# Tuning a minibinder against a Sel1 repeat protein

The starting design is a 64-residue minibinder that lays two helices against its target, a Sel1 repeat family protein.

Target sequence: MIAPNFHFHVVHMYAHLGYPNAQHIVGQRYLKGAGVEKNEEKAMQWFRQAAEKGHPHSSFNLAVGKLKNMTAMLEEGDVEKLLNVAAGQGVQEAQNLLENIRNRHLP

Starting design: LPGLTRVEQVVVAFLLRMPRVVARALEDGDGEDGEDRLRAVIDREFANMDRAFQRAEAEEAAEQ

Predicted complex (target, then binder):
């Protein structure tokens, strides 16, 4: 069955125009292989673009992707910075990860 | 209606709404930078689309 890719192409065009929520959607499409062939490297590239504009869920997905070595650069400061952005905007999973990191400071 | 998936319907609805979205953004302008306001309104429509896509994907996963 040939799947229609119309929905991907519309969002992909707007992602190139710099709309962070469109960039996040395109990243998710690549990550899951929905309407396009799965490609984790491209997913991280789009999440990075959205994260540069402060997109909270893209920041979280990029941080997780770096921890999983999905071709993103790996620096400890980058992961925590991305998680702080996501948690500061209400992403609970990012807050949970930050709390796990902080638990090693308990007496 | 016929032959459109839920995801395609979301995108078509987005395209049909765009003239009204633009008109509303311009109506709210009072001499400020209307381009930035319009851009924010369009991006909010993509946030709405993201939620609709997540709902459609969750339904597809439940069928597997």
């Amino acid at each position: 069955m040939i799947a229609p890719n119309f929905h991907f192409h519309v969002v992909h065009m707007y992602a190139h125009l710099g709309y962070p929520n469109a960039q996040h959607i395109v990243g998710q499409r690549y990550l899951k292989g929905a309407g396009v062939e799965k490609n984790e490297e491209k997913a991280m590239q789009w999440f990075r673009q959205a994260a540069e504009k402060g997109h909270p869920h893209s920041s979280f997905n990029l941080a997780v992707g770096k921890l999983k070595n999905m071709t993103a650069m790996l620096e400890e400061g980058d992961v925590e910075k991305l998680l702080n952005v996501a948690a500061g905007q209400g992403v609970q999973e990012a807050q949970n990860l930050l709390e796990n990191i902080r638990n090693r400071h308990l007496p | 209606l016929p032959g459109l998936t839920r995801v395609e319907q979301v995108v078509v609805a987005f395209l049909l709404r765009m003239p009204r979205v633009v008109a509303r953004a311009l109506e709210d302008g009072d001499g400020e930078d209307g381009e930035d306001r319009l851009r924010a309104v369009i991006d909010r429509e993509f946030a709405n689309m993201d939620r609709a896509f997540q709902r459609a994907e969750a339904e597809e996963a439940a069928e597997q």

On binder helix 1, Val7, Val11 and Phe14 cover a patch formed by target Phe6, His7, Val10 and Tyr14. Helix 2 runs past target Tyr19, Asn21 and Ile25 to Arg29, mixing nonpolar packing with polar bonds.

Every structure and binding verdict here is a computed prediction, not a measurement. Each step mutates the incumbent, the best design so far, and is judged against it.

## Step 1: Asp43Gln

Binder Asp43, on helix 2, rests against target Tyr19 and hydrogen-bonds to both the backbone and side chain of Asn21. The predicted annotation for Asp43Gln is strongly affinity-reducing. No reliable bound arrangement emerges, suggesting that those bonds depend on aspartate's short carboxylate.

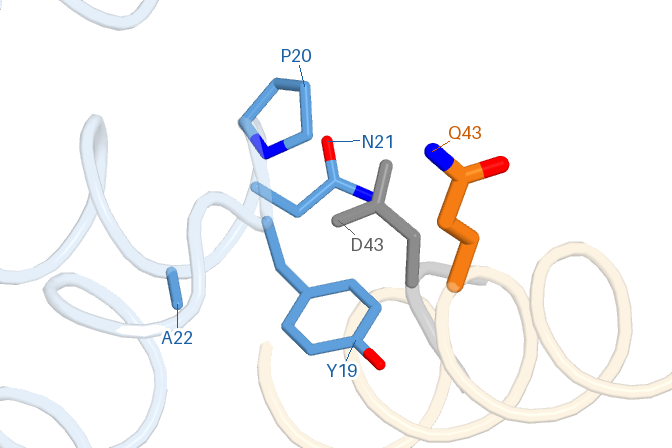
Asp43Gln, with the old side chain gray, the new one orange, and target Tyr19, Pro20, Asn21 and Ala22 blue. In every panel, a dashed line is a polar contact in that particular model; the description keeps to bonds found in a majority of the models.

## Step 2: Arg37Asp

Arg37Asp reverses the charge of a helix 2 residue with no lasting target contact. Its computed classification is strongly affinity-reducing. The binder's placement becomes uncertain, which the contacts do not explain.

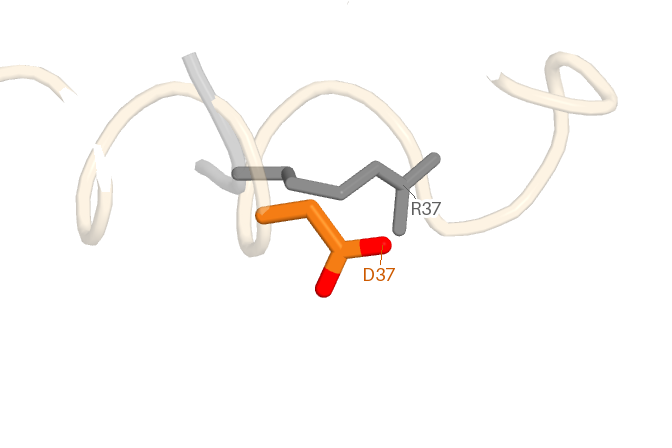
Arg37Asp overlaid on the earlier pose, with no target residue close enough to draw.

## Step 3: Phe46Asn

Binder Phe46, on helix 2, nestles among target Val11, Tyr14, Tyr19, Asn21, Ala22 and Ile25. In this binder, Phe46Asn is predicted to reduce binding sharply. There is no convincing complex, probably because a small polar amide suits this largely nonpolar hollow poorly.

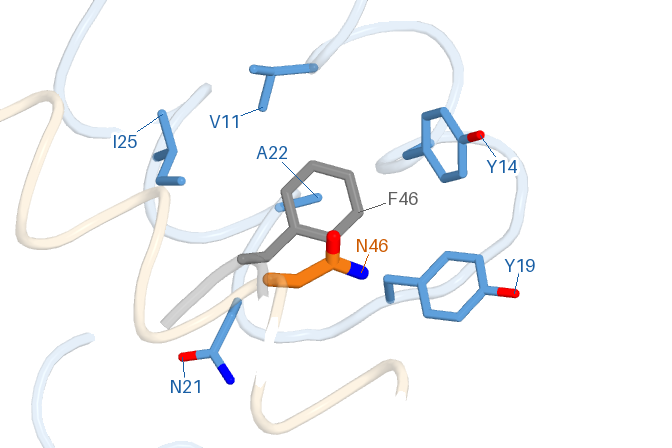
Phe46Asn overlaid on the earlier pose, among target Val11, Tyr14, Tyr19 and Ile25.

## Step 4: Phe46Leu

Phe46Leu swaps the same ring, in the same hollow, for a branched aliphatic side chain. The predicted annotation is affinity-enhancing, and this variant becomes the incumbent.

Leu46 touches only target Tyr14 and Tyr19. Elsewhere, binder Glu8 gains a hydrogen bond to the backbone of target Ile2, and binder Ala47 meets target Asn21, while binder Val7, Met49 and Phe53 each lose a contact. A smaller residue that stays nonpolar may let the helices settle more favorably.

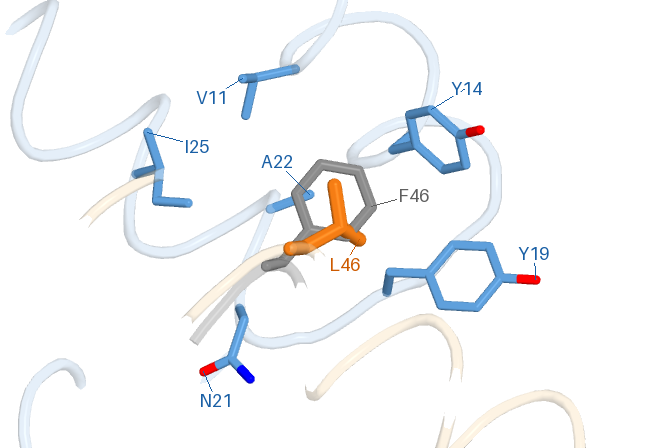
Phe46Leu among target Val11, Tyr14, Tyr19 and Ile25.

## Step 5: Leu4Trp

Leu4, in the binder's opening loop, leans on target Ile2. Leu4Trp is classified as affinity-reducing in the prediction. Tryptophan keeps that contact, so the cause is unclear, though its bulk may be awkward here.

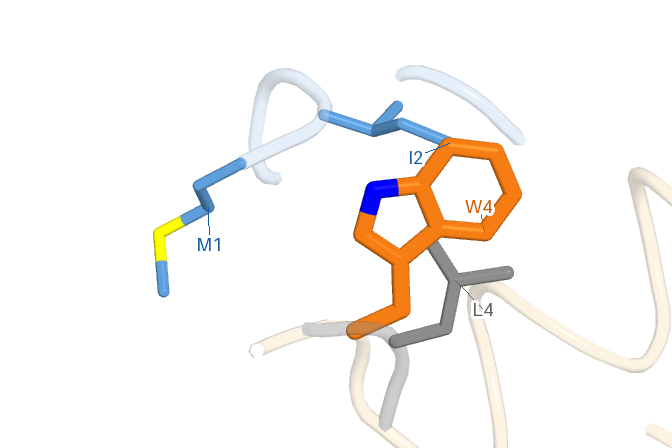
Leu4Trp beside target Met1 and Ile2.

## Step 6: Ile42Leu

Binder Ile42, on helix 2, sits against target Tyr14 and Tyr19. Ile42Leu is expected to reduce binding greatly. The variant has no dependable docking position. Since the two residues are isomers, the fit against these tyrosines likely depends on where the side chain branches.

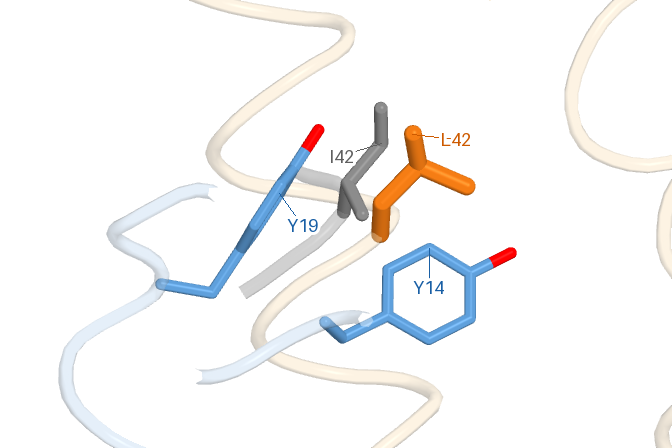
Ile42Leu beside target Tyr14 and Tyr19.

## Step 7: Val12Leu

Binder Val12, on helix 1, only grazes target Ile2 and Phe6. The computed annotation for Val12Leu is roughly affinity-neutral, so the incumbent stays. Leucine finds no stable contact, and binder Glu8 loses its hydrogen bond to target Ile2. Extra bulk seems to offer little at this edge.

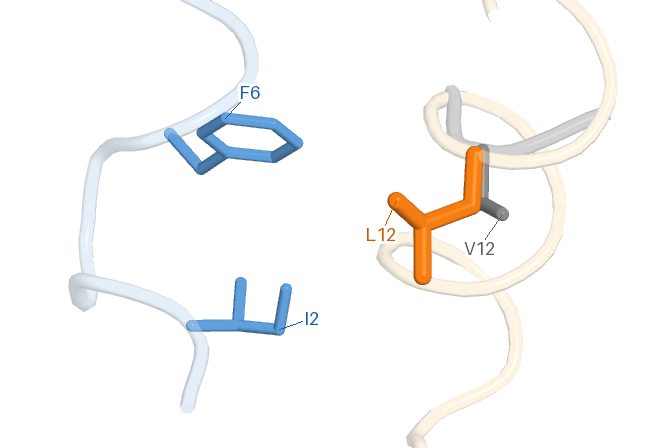
Val12Leu near target Ile2 and Phe6.

## Step 8: Val11His

Binder Val11, on helix 1, fits against target Phe6, His7 and Val10. The predicted classification of Val11His is affinity-reducing. Histidine hydrogen-bonds to target His7 but loses Val10, and binder Glu8 again drops its bond to target Ile2. The new polar bond apparently cannot repay those losses.

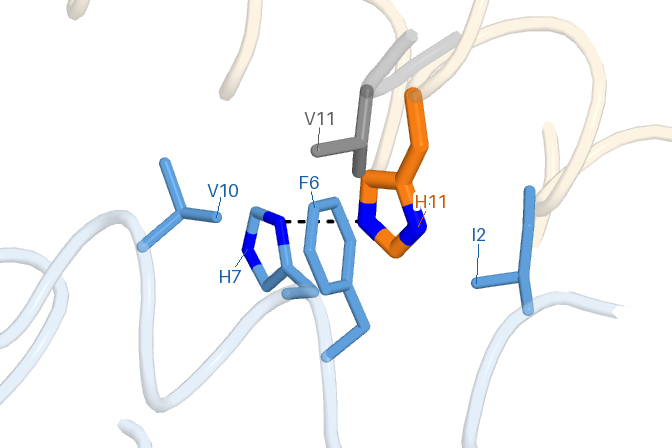
Val11His among target Ile2, Phe6, His7 and Val10.

## Step 9: Glu57Lys

Binder Glu57, late in helix 2, forms a salt bridge with target Arg29. In this binder, Glu57Lys greatly reduces predicted binding. No trustworthy pose remains, plausibly because an attractive pair has become two repelling positive charges.

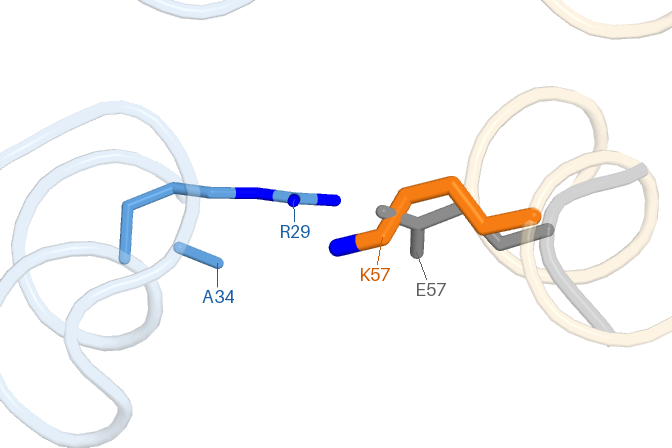
Glu57Lys overlaid on the earlier pose, near target Arg29 and Ala34.

## Step 10: Ala47Leu

Binder Ala47, on helix 2, touches target Asn21. The modelled annotation for Ala47Leu is affinity-enhancing, and it joins Phe46Leu in the incumbent. Leucine keeps the Asn21 contact, while binder Phe14 now reaches target Val10. The larger side chain may bury more surface beside the hydrogen bonds of binder Asp43.

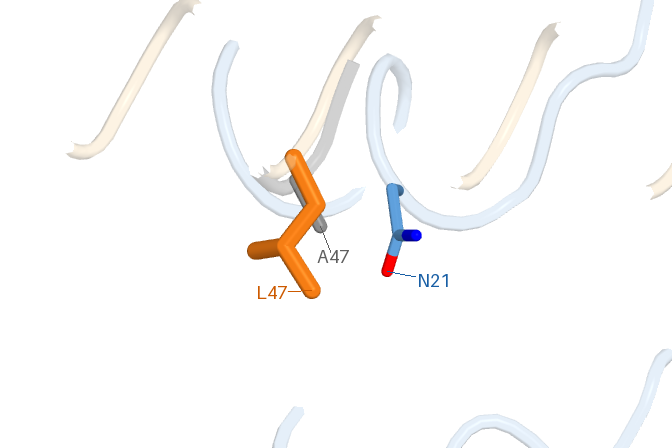
Ala47Leu beside target Asn21.

## Step 11: Asp43Glu

Asp43Glu adds one methylene to the acid that hydrogen-bonds with target Asn21. Its predicted classification is strongly affinity-reducing. As with glutamine, the binder cannot be placed reliably. Keeping the charge is not enough, which points to side-chain length as the constraint.

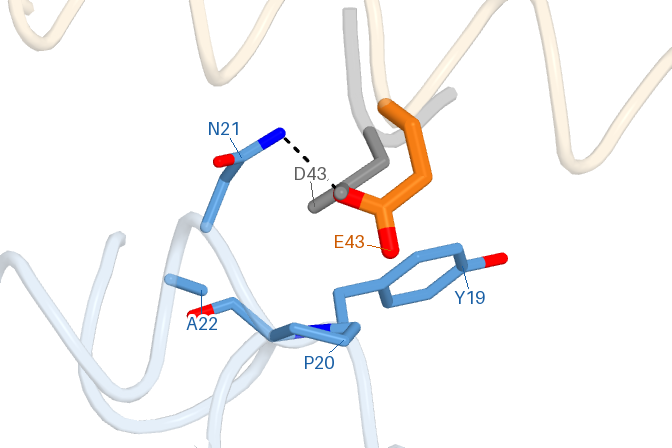
Asp43Glu beside target Tyr19, Pro20, Asn21 and Ala22.

## Step 12: Asp50Phe

In the incumbent, Asp50 on helix 2 hydrogen-bonds to target His7, touches Ile25 and forms a salt bridge with Arg29. Asp50Phe is predicted to reduce binding severely. The complex is left undefined, likely because a phenyl ring can replace neither polar bond.

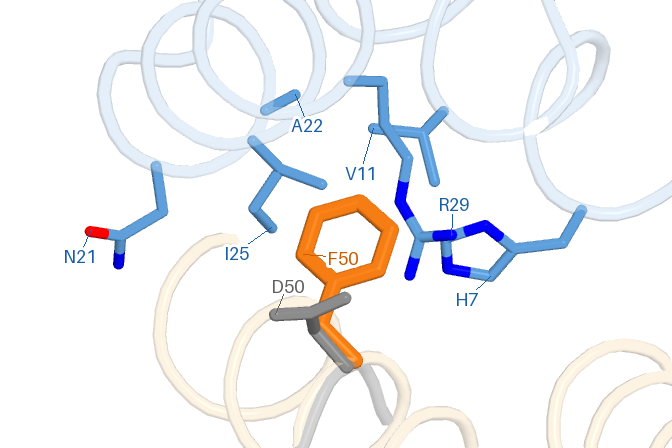
Asp50Phe overlaid on the earlier pose, near target His7, Ile25 and Arg29.

## Step 13: Arg39Leu

Binder Arg39, on helix 2, hydrogen-bonds to the backbone of target Leu17 and lies against Tyr19, close to the like-charged Lys53. The computed annotation for Arg39Leu is strongly affinity-reducing. No clear binding mode survives. Arginine's reach and polar tip may be worth more than any repulsion costs.

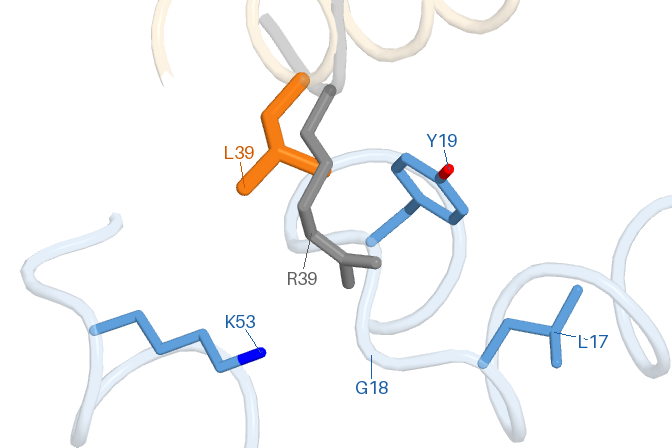
Arg39Leu overlaid on the earlier pose, near target Leu17, Gly18, Tyr19 and Lys53.

## Step 14: Phe53Leu

Binder Phe53, on helix 2, presses against target His7 and Arg29. The prediction classifies Phe53Leu as affinity-reducing. Leucine merely brushes target Ile25 and Arg29. Binder Val7 and Leu46 gain some packing, but binder Met49 leaves target His7, and binder Asp50 loses its hydrogen bond and salt bridge. The ring may help hold that polar cluster together.

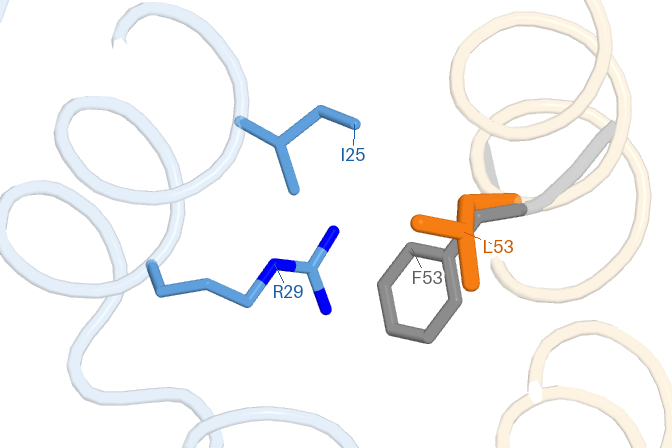
Phe53Leu near target Ile25 and Arg29, with the old binder overlaid on the new pose.

## Step 15: Leu4Met

Leu4Met puts a flexible side chain where the binder's loop meets target Ile2. It is predicted to leave binding about the same and is not kept. Methionine preserves the contact, as suits a nonpolar residue of similar size.

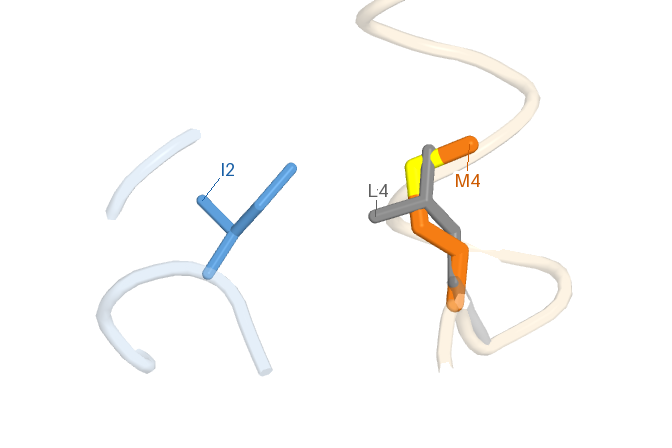
Leu4Met beside target Ile2.

## Step 16: Leu4Pro

Leu4Pro replaces the same partner of target Ile2 with a rigid ring. The predicted annotation is roughly affinity-neutral, and leucine stays. Proline has no persistent target contact, suggesting that this bit of packing contributes little.

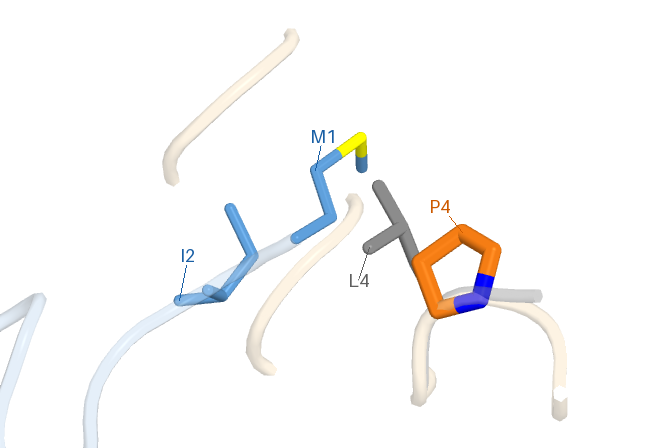
Leu4Pro near target Met1 and Ile2.

## Step 17: Val12Glu

Val12Glu adds a charge where the binder skims target Ile2 and Phe6. Its computed classification is affinity-reducing. Glutamate finds no regular partner, binder Leu4 loses target Ile2, and binder Val11 loses target Val10. Since leucine is tolerated here, the charge probably unsettles this nonpolar edge.

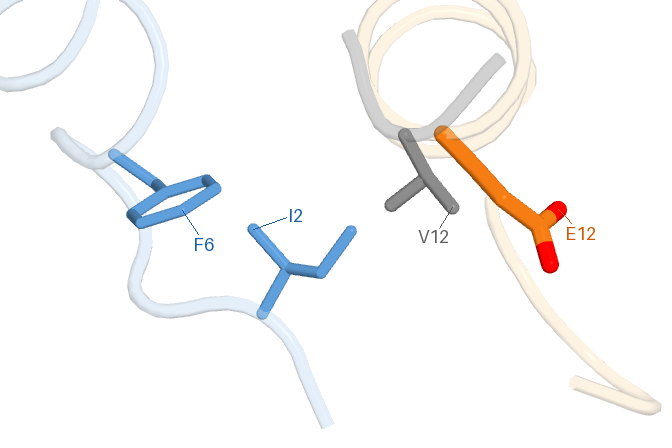
Val12Glu near target Ile2 and Phe6.

## Step 18: Phe14Tyr

Binder Phe14, on helix 1, contacts target Val10 and Tyr14. In this binder, Phe14Tyr is expected to reduce binding sharply. No credible docked structure results. The only addition is a hydroxyl, which may lack room or a hydrogen-bond partner.

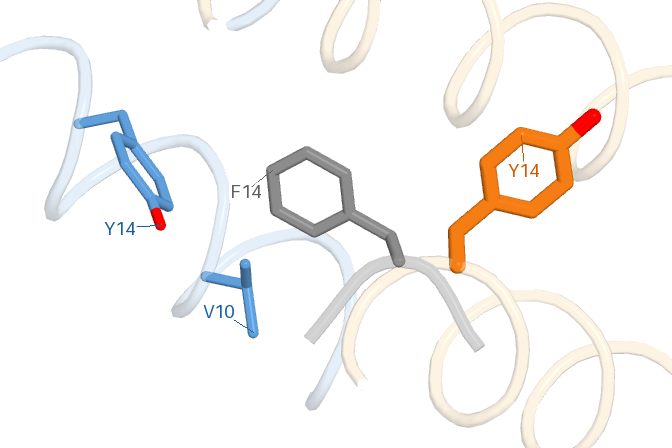
Phe14Tyr beside target Val10 and Tyr14.

## Step 19: Val7Ser

Binder Val7, early in helix 1, touches target His7 in the starting design but has no consistent contact in the incumbent. The predicted annotation for Val7Ser is strongly affinity-enhancing, and the mutation is kept. Serine has no consistent contact either, so the contacts leave the gain unexplained. A small polar residue might better suit the start of this helix.

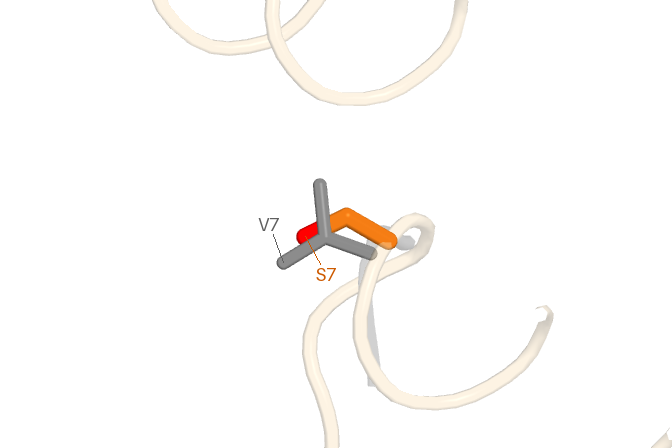
Val7Ser, with no target residue close enough to draw.

## Phe46Leu + Ala47Leu + Val7Ser

The best design carries these three mutations and is predicted to bind far better than the start, with a confidently modelled interface.

Final design: LPGLTRSEQVVVAFLLRMPRVVARALEDGDGEDGEDRLRAVIDRELLNMDRAFQRAEAEEAAEQ

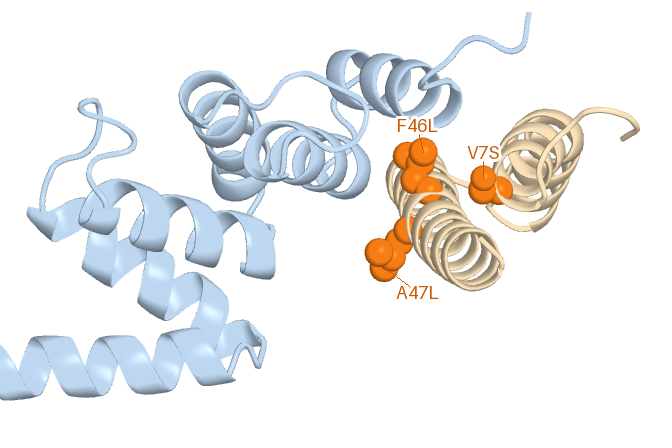
The final complex, with the target pale blue, the binder pale orange, and the side chains changed from the start as orange spheres.

## What this target wants

The predictions favor a precise polar framework on binder helix 2: a short aspartate at 43 for target Asn21, acids at 50 and 57 for target Arg29, and arginine at 39 beside target Tyr19. Around it they favor carefully shaped nonpolar residues: binder Ile42 and Leu46 against target Tyr14 and Tyr19, binder Leu47 over target Asn21, and binder Phe53 against target His7.

On helix 1, they favor binder Val11 and Phe14 for the patch around target Val10. Away from direct contact, serine is preferred to valine at binder position 7, and arginine to aspartate at 37. Positions 4 and 12 allow some latitude, though not for tryptophan at 4 or glutamate at 12.

The predictions argue against lengthening binder Asp43, removing or reversing the charges of the polar framework, and putting polar groups at 11, 14 or 46. Even leucine needs judging site by site: it is favored at 46 and 47, and disfavored at 39, 42 and 53.